Engineer: The target is a bacterial glutaredoxin: MKKVTVYTMNCCPYCTAAKKLLQQKGLTFEEVLVAEDDDATWKRLEKETGFKSMPQIFIGEKFVGGYTELARLDQSGELDELVK

The starting minibinder is: QRLEELREKAERVAEAAIREALREGLSEEEAFAYGLAYAANVFIAAGLAEFHEEFRRREEEEYGGYEEYMRIVEREAMRVARKVVRRIRRR

Predicted complex (target, then binder):
């Protein structure tokens, strides 16, 4: 199983929703909580992914997006394939 | 018209999810997240089936297709979930 990593921030409902989706699927994941003033991490993520918001979700080294992208992958069955 | 029907469905699904989560003893924050996810899933499921067919037929005539739809889903689901929570709190 590939490692799932979820970058999150405080006061982030979609971060909570993403974690709940993964938990409900029985998928383990690593949460990386990014402080609002951790400018280096925010800058690195934006350069790498093009996203400025949280959550930012990786399966292995592949960026898959935020909550809505994760949910779509789940509904289509692609999430199960990506984590294999 | 289709959007209004989806909003009404999303509201019903989100309200049911939030009330069930609260009944089970989850925090308001956790209940909100469930309602948000369920509302978003309504929009995603509708768009997944319809967008794949529409996208192929139209050959991406408009910029911002699928990615823009996902941002719209994100905003609409948040609006729905917030509306439902405000309604529940007034009671």
């Amino acid at each position: 199983m590939k490692k799932v990593t979820v970058y999150t921030m405080n006061c982030c409902p979609y971060c909570t929703a993403a974690k709940k989706l993964l938990q409900q699927k029985g998928l383990t994941f690593e949460e990386v909580l990014v402080a609002e003033d951790d400018d280096a991490t925010w800058k690195r993520l934006e350069k790498e992914t093009g996203f400025k918001s949280m959550p930012q979700i990786f399966i292995g080294e592949k960026f898959v997006g935020g909550y809505t992208e994760l949910a779509r992958l789940d509904q289509s069955g692609e999430l199960d394939e990506l984590v294999k | 018209q289709r959007l209004e029907e989806l909003r009404e469905k999303a509201e019903r699904v989100a309200e049911a999810a939030i009330r069930e989560a609260l009944r089970e003893g989850l925090s308001e924050e956790e209940a909100f997240a469930y309602g948000l996810a369920y509302a978003a899933n309504v929009f995603i499921a509708a768009g997944l089936a319809e967008f794949h067919e529409e996208f192929r037929r139209r050959e991406e005539e408009e910029y911002g297709g699928y990615e823009e739809y996902m941002r719209i889903v994100e905003r609409e689901a948040m609006r729905v979930a917030r509306k439902v929570v405000r309604r529940i709190r007034r009671r």

Analyst: Every structure and binding outcome here is a computed prediction, not a measurement.

Engineer: What does L36Y+H52Y+R71Y do to the binder? Leu36 rests on target Pro13 and Tyr14, His52 has no lasting contact, and Arg71 hydrogen-bonds to target Thr68 and salt-bridges with Glu69.

Analyst: The mutant is predicted to bind far more weakly, with no reliable pose. Tyrosine may crowd position 36, and it cannot replace arginine's charge.

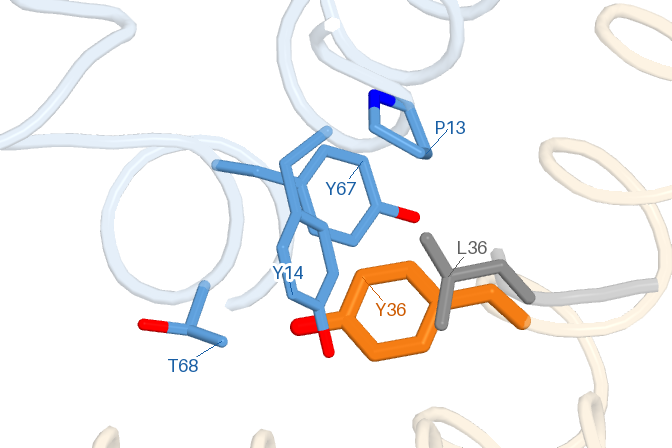
L36Y overlaid on the earlier pose near target Pro13 and Tyr14, with the old side chain gray, the new orange and target residues blue. In every panel, a dashed line is a polar contact in that particular model; some don't hold up in repeat predictions, and the text doesn't count them.

Engineer: And F32Y+L48E? Binder Phe32 touches target Pro13, and Leu48, in a loop, touches target Arg72.

Analyst: It ranks far lower, and its placement is uncertain. Both swaps add polarity where nonpolar packing may be preferred.

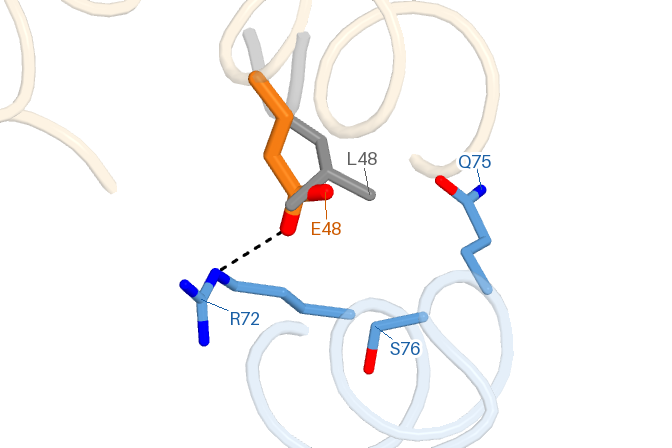
L48E with target Arg72, Gln75 and Ser76.

Engineer: What about N41E+E74Q? Binder Asn41, on helix 2, hydrogen-bonds to target Tyr67 and Gln75. Binder Glu74, on helix 4, lies against target Tyr14 and Thr68, with a backbone hydrogen bond to Tyr14.

Analyst: That is predicted to destabilize the complex greatly, leaving no clear pose. Exchanging amides and acids could upset hydrogen bonding at either site.

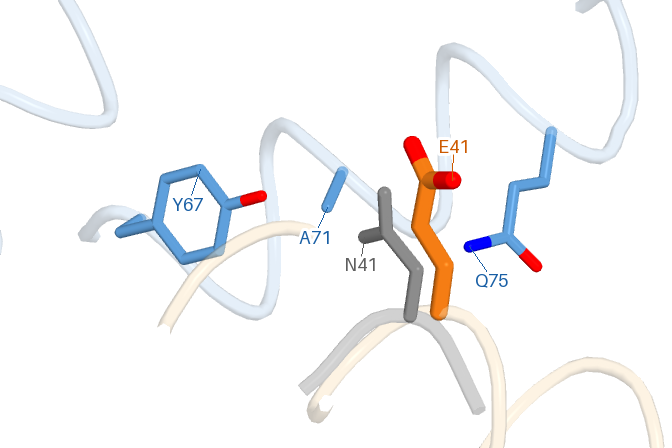
N41E on the earlier pose, with target Tyr67, Ala71 and Gln75.

Engineer: I44Q+E74F replaces that same glutamate, plus binder Ile44, which sits against target Thr68, Arg72 and Gln75.

Analyst: Predicted binding is much weaker, without a dependable pose. Glutamine may pack less well than isoleucine, and phenylalanine's ring cannot accept hydrogen bonds as glutamate does.

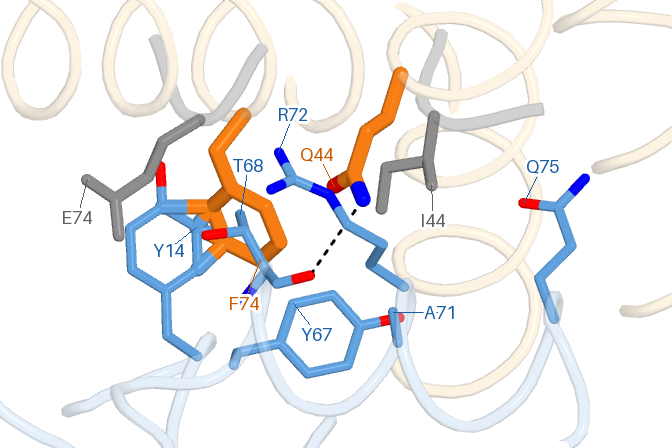
E74F and I44Q with target Tyr14, Thr68, Arg72 and Gln75.

Engineer: How about L26Y+E68D+I72V? The first two are in binder loops and the third in helix 4, none consistently touching the target.

Analyst: This mutant ranks higher and becomes the template. The new residues make no lasting contacts either, so contacts don't explain the gain.

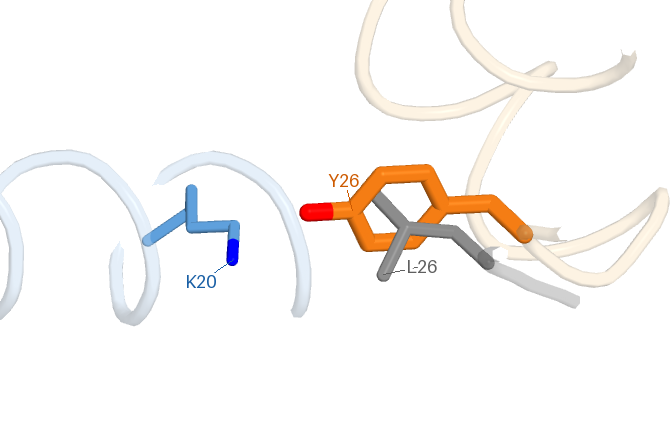
L26Y with target Lys20.

Engineer: And L48P+E59Y? Binder Leu48 touches target Arg72, while Glu59, on helix 3, has no regular target partner.

Analyst: It is predicted to bind more tightly, so both swaps join the template. Neither new residue engages the target, and binder Asn41 loses its bond to target Gln75. Proline might stiffen the loop, but its effect isn't isolated.

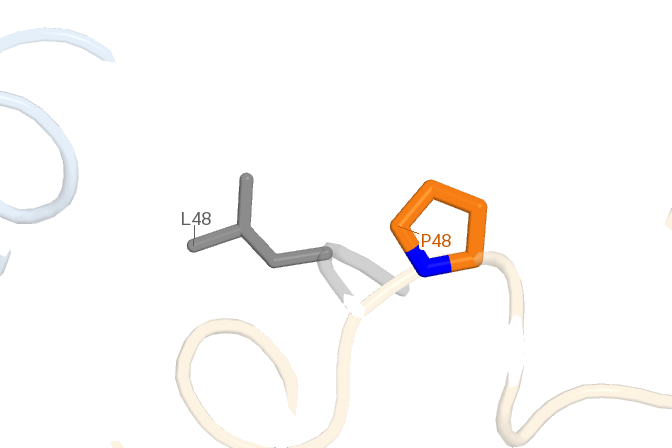
L48P, with the old binder laid onto the new pose.

Engineer: What of E30Q+A45V, both on helix 2? Glu30 now leans on target Lys20, and Ala45 grazes target Gln75.

Analyst: It ranks far below the template and finds no convincing pose. Removing a negative charge near the lysine could hurt, as could a branched valine in the helix.

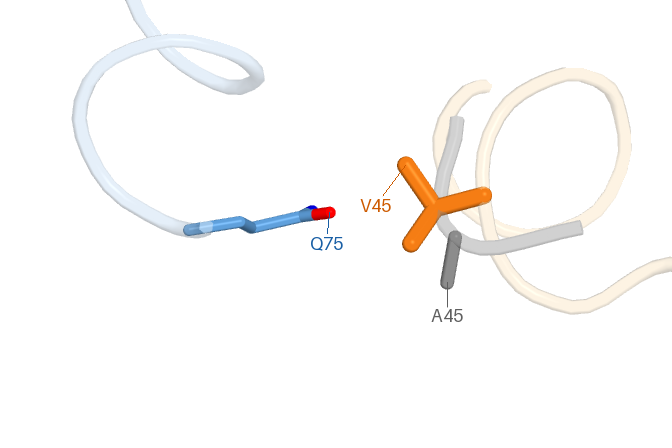
A45V on the earlier pose, with target Gln75.

Engineer: And Y34F+R91Q? Binder Tyr34 now hydrogen-bonds to target Gln24, and the terminal Arg91 has no persistent contact.

Analyst: The pair is predicted to stabilize the complex and is carried forward. Phe34 lies against target Lys20, which also gains a hydrogen bond from binder Tyr26. The ring plausibly suits lysine's hydrocarbon stem, though R91Q may contribute.

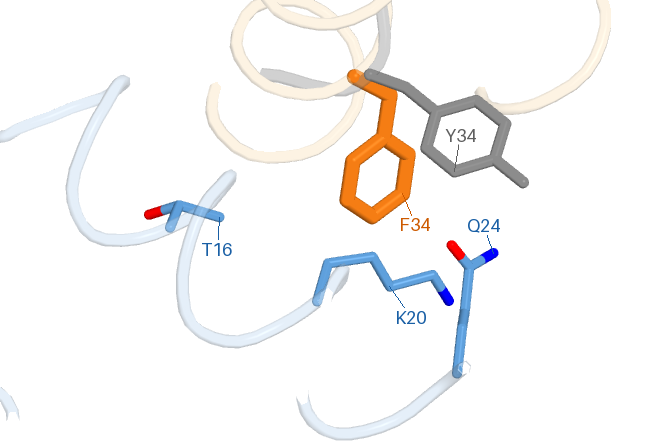
Y34F with target Thr16, Lys20 and Gln24.

Engineer: How does L36A+A45E+E74Y fare? Leu36 covers target Pro13 and Tyr14, Ala45 brushes target Gln75, and Glu74 holds target Tyr14 and Thr68, near the like-charged Glu69.

Analyst: It is predicted to bind far more weakly, and cannot be placed reliably. Lost packing and hydrogen bonding may outweigh any relief from charge repulsion.

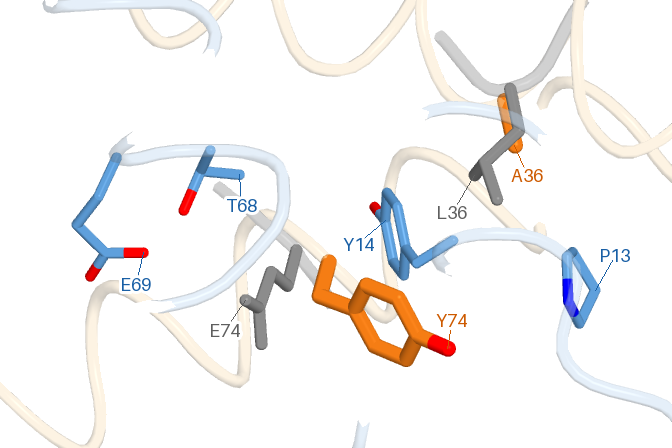
E74Y and L36A on the earlier pose, with target Pro13, Tyr14, Thr68 and Glu69.

Engineer: A33F+E74L changes that glutamate along with binder Ala33, which nestles against target Pro13 and Thr16.

Analyst: The mutant ranks much lower, with no trustworthy pose. Phenylalanine may not fit alanine's space, and leucine removes a polar group.

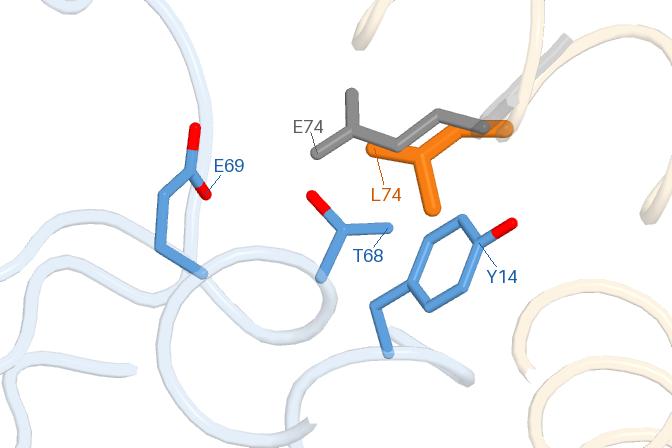
E74L on the earlier pose, with target Tyr14, Thr68 and Glu69.

Engineer: What about E74D+A77G? Binder Glu74 bonds to target Tyr14, which binder Ala77 only skims.

Analyst: Predicted binding is far weaker. Yet Asp74 keeps the Tyr14 contacts and hydrogen-bonds to target Thr68, and Gly77 still skims Tyr14. The contacts don't explain the drop, though both residues may make helix 4 less stable.

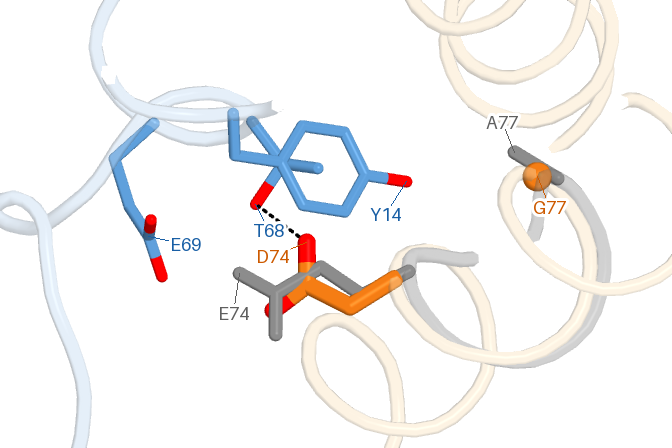
E74D and A77G with target Tyr14, Thr68 and Glu69.

Engineer: And F34Y+M70D+R71P? Phe34 meets target Lys20, Met70 spans target Thr68, Glu69 and Arg72, and Arg71 engages target Phe51, Thr68 and Glu69.

Analyst: These are predicted to destabilize the complex severely, and no clear pose emerges. Proline probably disrupts helix 4 while removing the salt bridge, and aspartate may repel target Glu69.

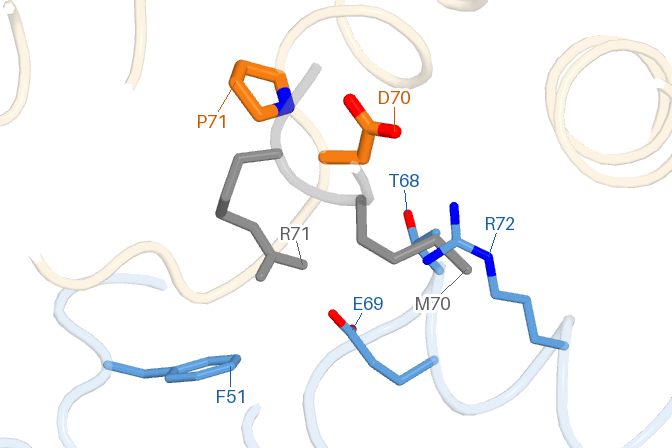
M70D and R71P with target Phe51, Thr68, Glu69 and Arg72.

Engineer: L36F+R71F+E74R alters the leucine and glutamate on target Tyr14, and the arginine paired with target Glu69.

Analyst: It ranks far lower, its placement unresolved. Added bulk, the missing salt bridge or the charge reversal could each be responsible.

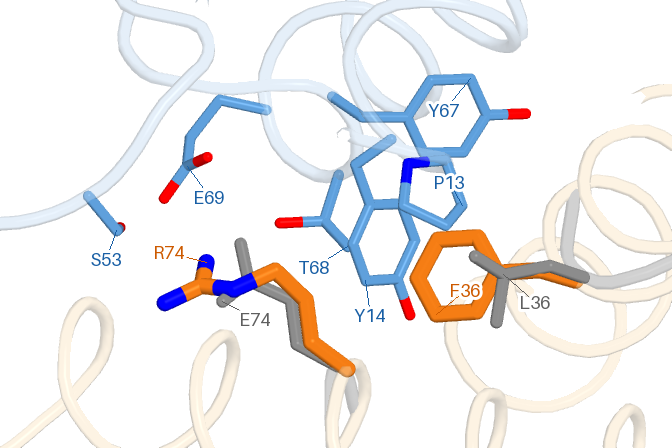
E74R and L36F on the earlier pose, with target Pro13, Tyr14, Thr68 and Glu69.

Engineer: What about E60G+V73I+A77I? Binder Glu60 has no stable contact, Val73 touches target Thr68, and Ala77 grazes target Tyr14.

Analyst: It is predicted to bind much more weakly. The pose changes, with both isoleucines just brushing Tyr14 and Gly60 making no lasting contact. Larger side chains may displace helix 4, or glycine may loosen helix 3.

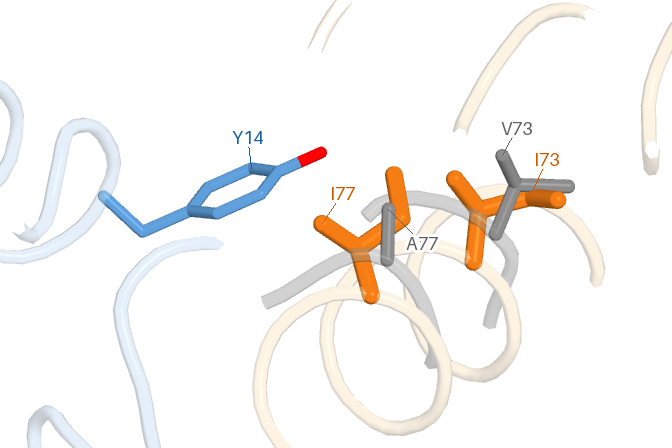
V73I and A77I near target Tyr14, with the old binder laid onto the new pose.

Engineer: And E29W+N41Y? Binder Glu29 hardly reaches target Cys11, while Asn41 hydrogen-bonds to target Tyr67.

Analyst: This ranks far lower. Trp29 covers target Cys11, Cys12 and Pro13 and bonds to Thr16, while Tyr41 rests on target Ala71 and Gln75. But the Tyr67 bond disappears, as does binder Tyr26's bond to target Lys20, and the new contacts apparently don't compensate.

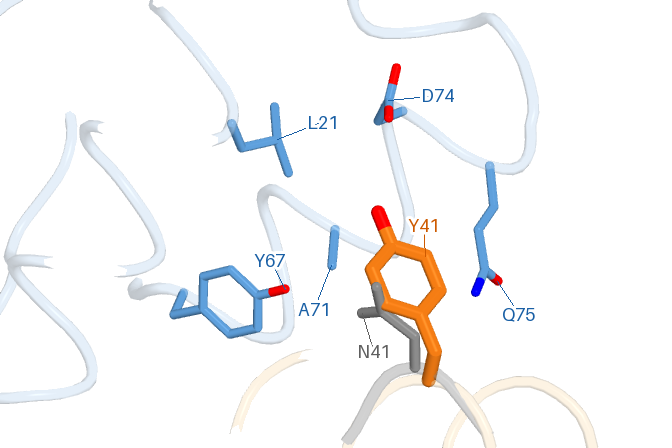
N41Y with target Tyr67, Ala71 and Gln75.

Engineer: What about L36A+E74Y alone, replacing two binder residues that lie on target Tyr14?

Analyst: Predicted binding is again far weaker, with no reliable pose. So that loss doesn't require A45E, though these two swaps remain unseparated.

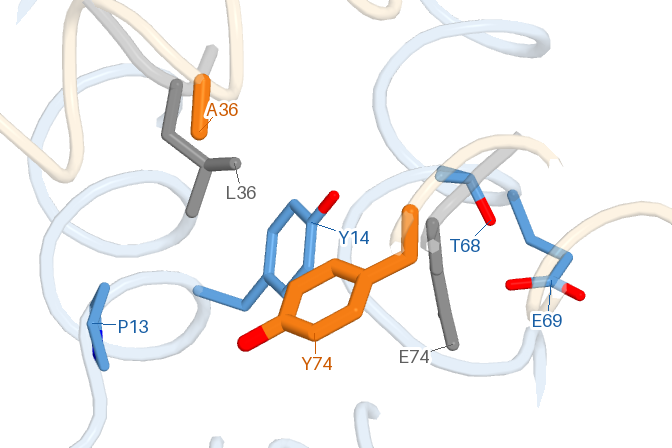
E74Y and L36A on the earlier pose, with target Pro13, Tyr14, Thr68 and Glu69.

Engineer: And Y26F+L36H? Binder Tyr26 hydrogen-bonds to target Lys20, and Leu36 sits on target Pro13 and Tyr14.

Analyst: The pair is predicted to destabilize the complex greatly, and the pose is uncertain. Phenylalanine lacks tyrosine's hydroxyl, and polar histidine may suit those target rings poorly.

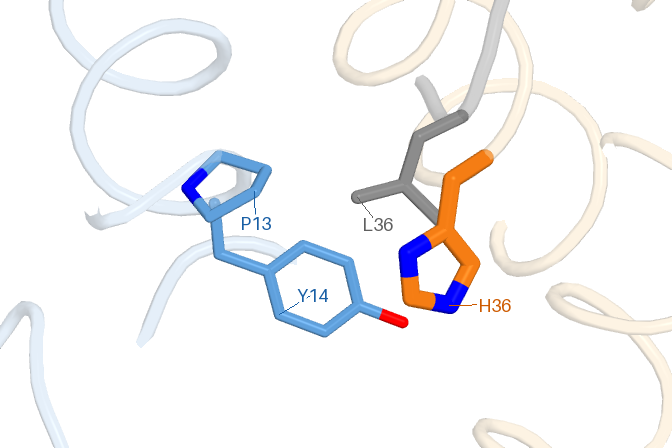
L36H with target Pro13 and Tyr14.

Engineer: How about A45G+R71H? Ala45 brushes target Gln75, and Arg71 touches target Phe51, bonds to Thr68 and pairs with Glu69.

Analyst: It ranks much lower. Gly45 still brushes Gln75, but His71 keeps none of arginine's contacts, probably because it is shorter and mostly uncharged. Glycine may also weaken helix 2.

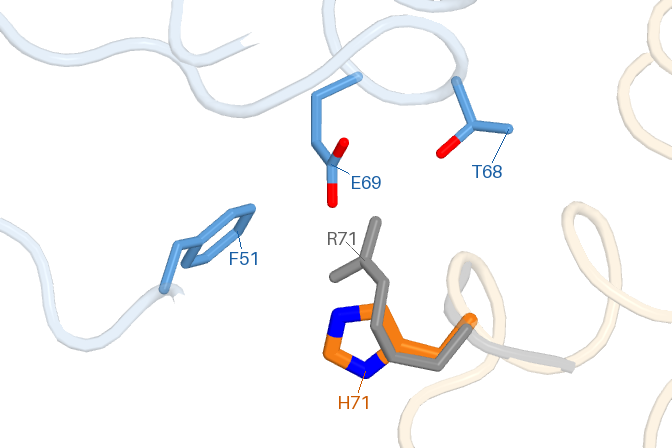
R71H with target Phe51, Thr68 and Glu69.

Engineer: Which design comes out best?

Analyst: The template carrying L26Y+Y34F+L48P+E59Y+E68D+I72V+R91Q ranks far higher than the start, with a confidently predicted interface: QRLEELREKAERVAEAAIREALREGYSEEEAFAFGLAYAANVFIAAGPAEFHEEFRRRYEEEYGGYEDYMRVVEREAMRVARKVVRRIRRQ

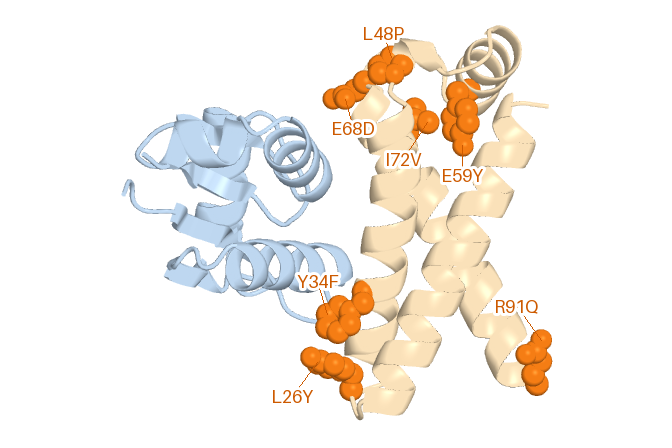
The final complex, with the target pale blue, the binder pale orange and side chains that differ from the start as orange spheres.

Engineer: What does this target want from a binder?

Analyst: The predictions favor nonpolar packing from binder helix 2: Phe32, a small Ala33 and an aliphatic Leu36 around target Pro13, Ala37 on target Tyr67, and Ile44 along target Thr68, Arg72 and Gln75. Target Lys20 takes a ring from binder Phe34 and a hydrogen bond from Tyr26, while binder Asn41 offers an amide to target Tyr67.

On helix 4, they favor Met70 and Val73 against target Thr68, Glu74 and Met78 at target Tyr14, and a long, positive Arg71 reaching target Glu69. They disfavor resizing Leu36, replacing Asn41, Arg71 or Glu74, enlarging the interface alanines at 33, 45 and 77, and putting glycine or proline into helices. Since every mutant combines swaps, these preferences for individual positions remain inferences.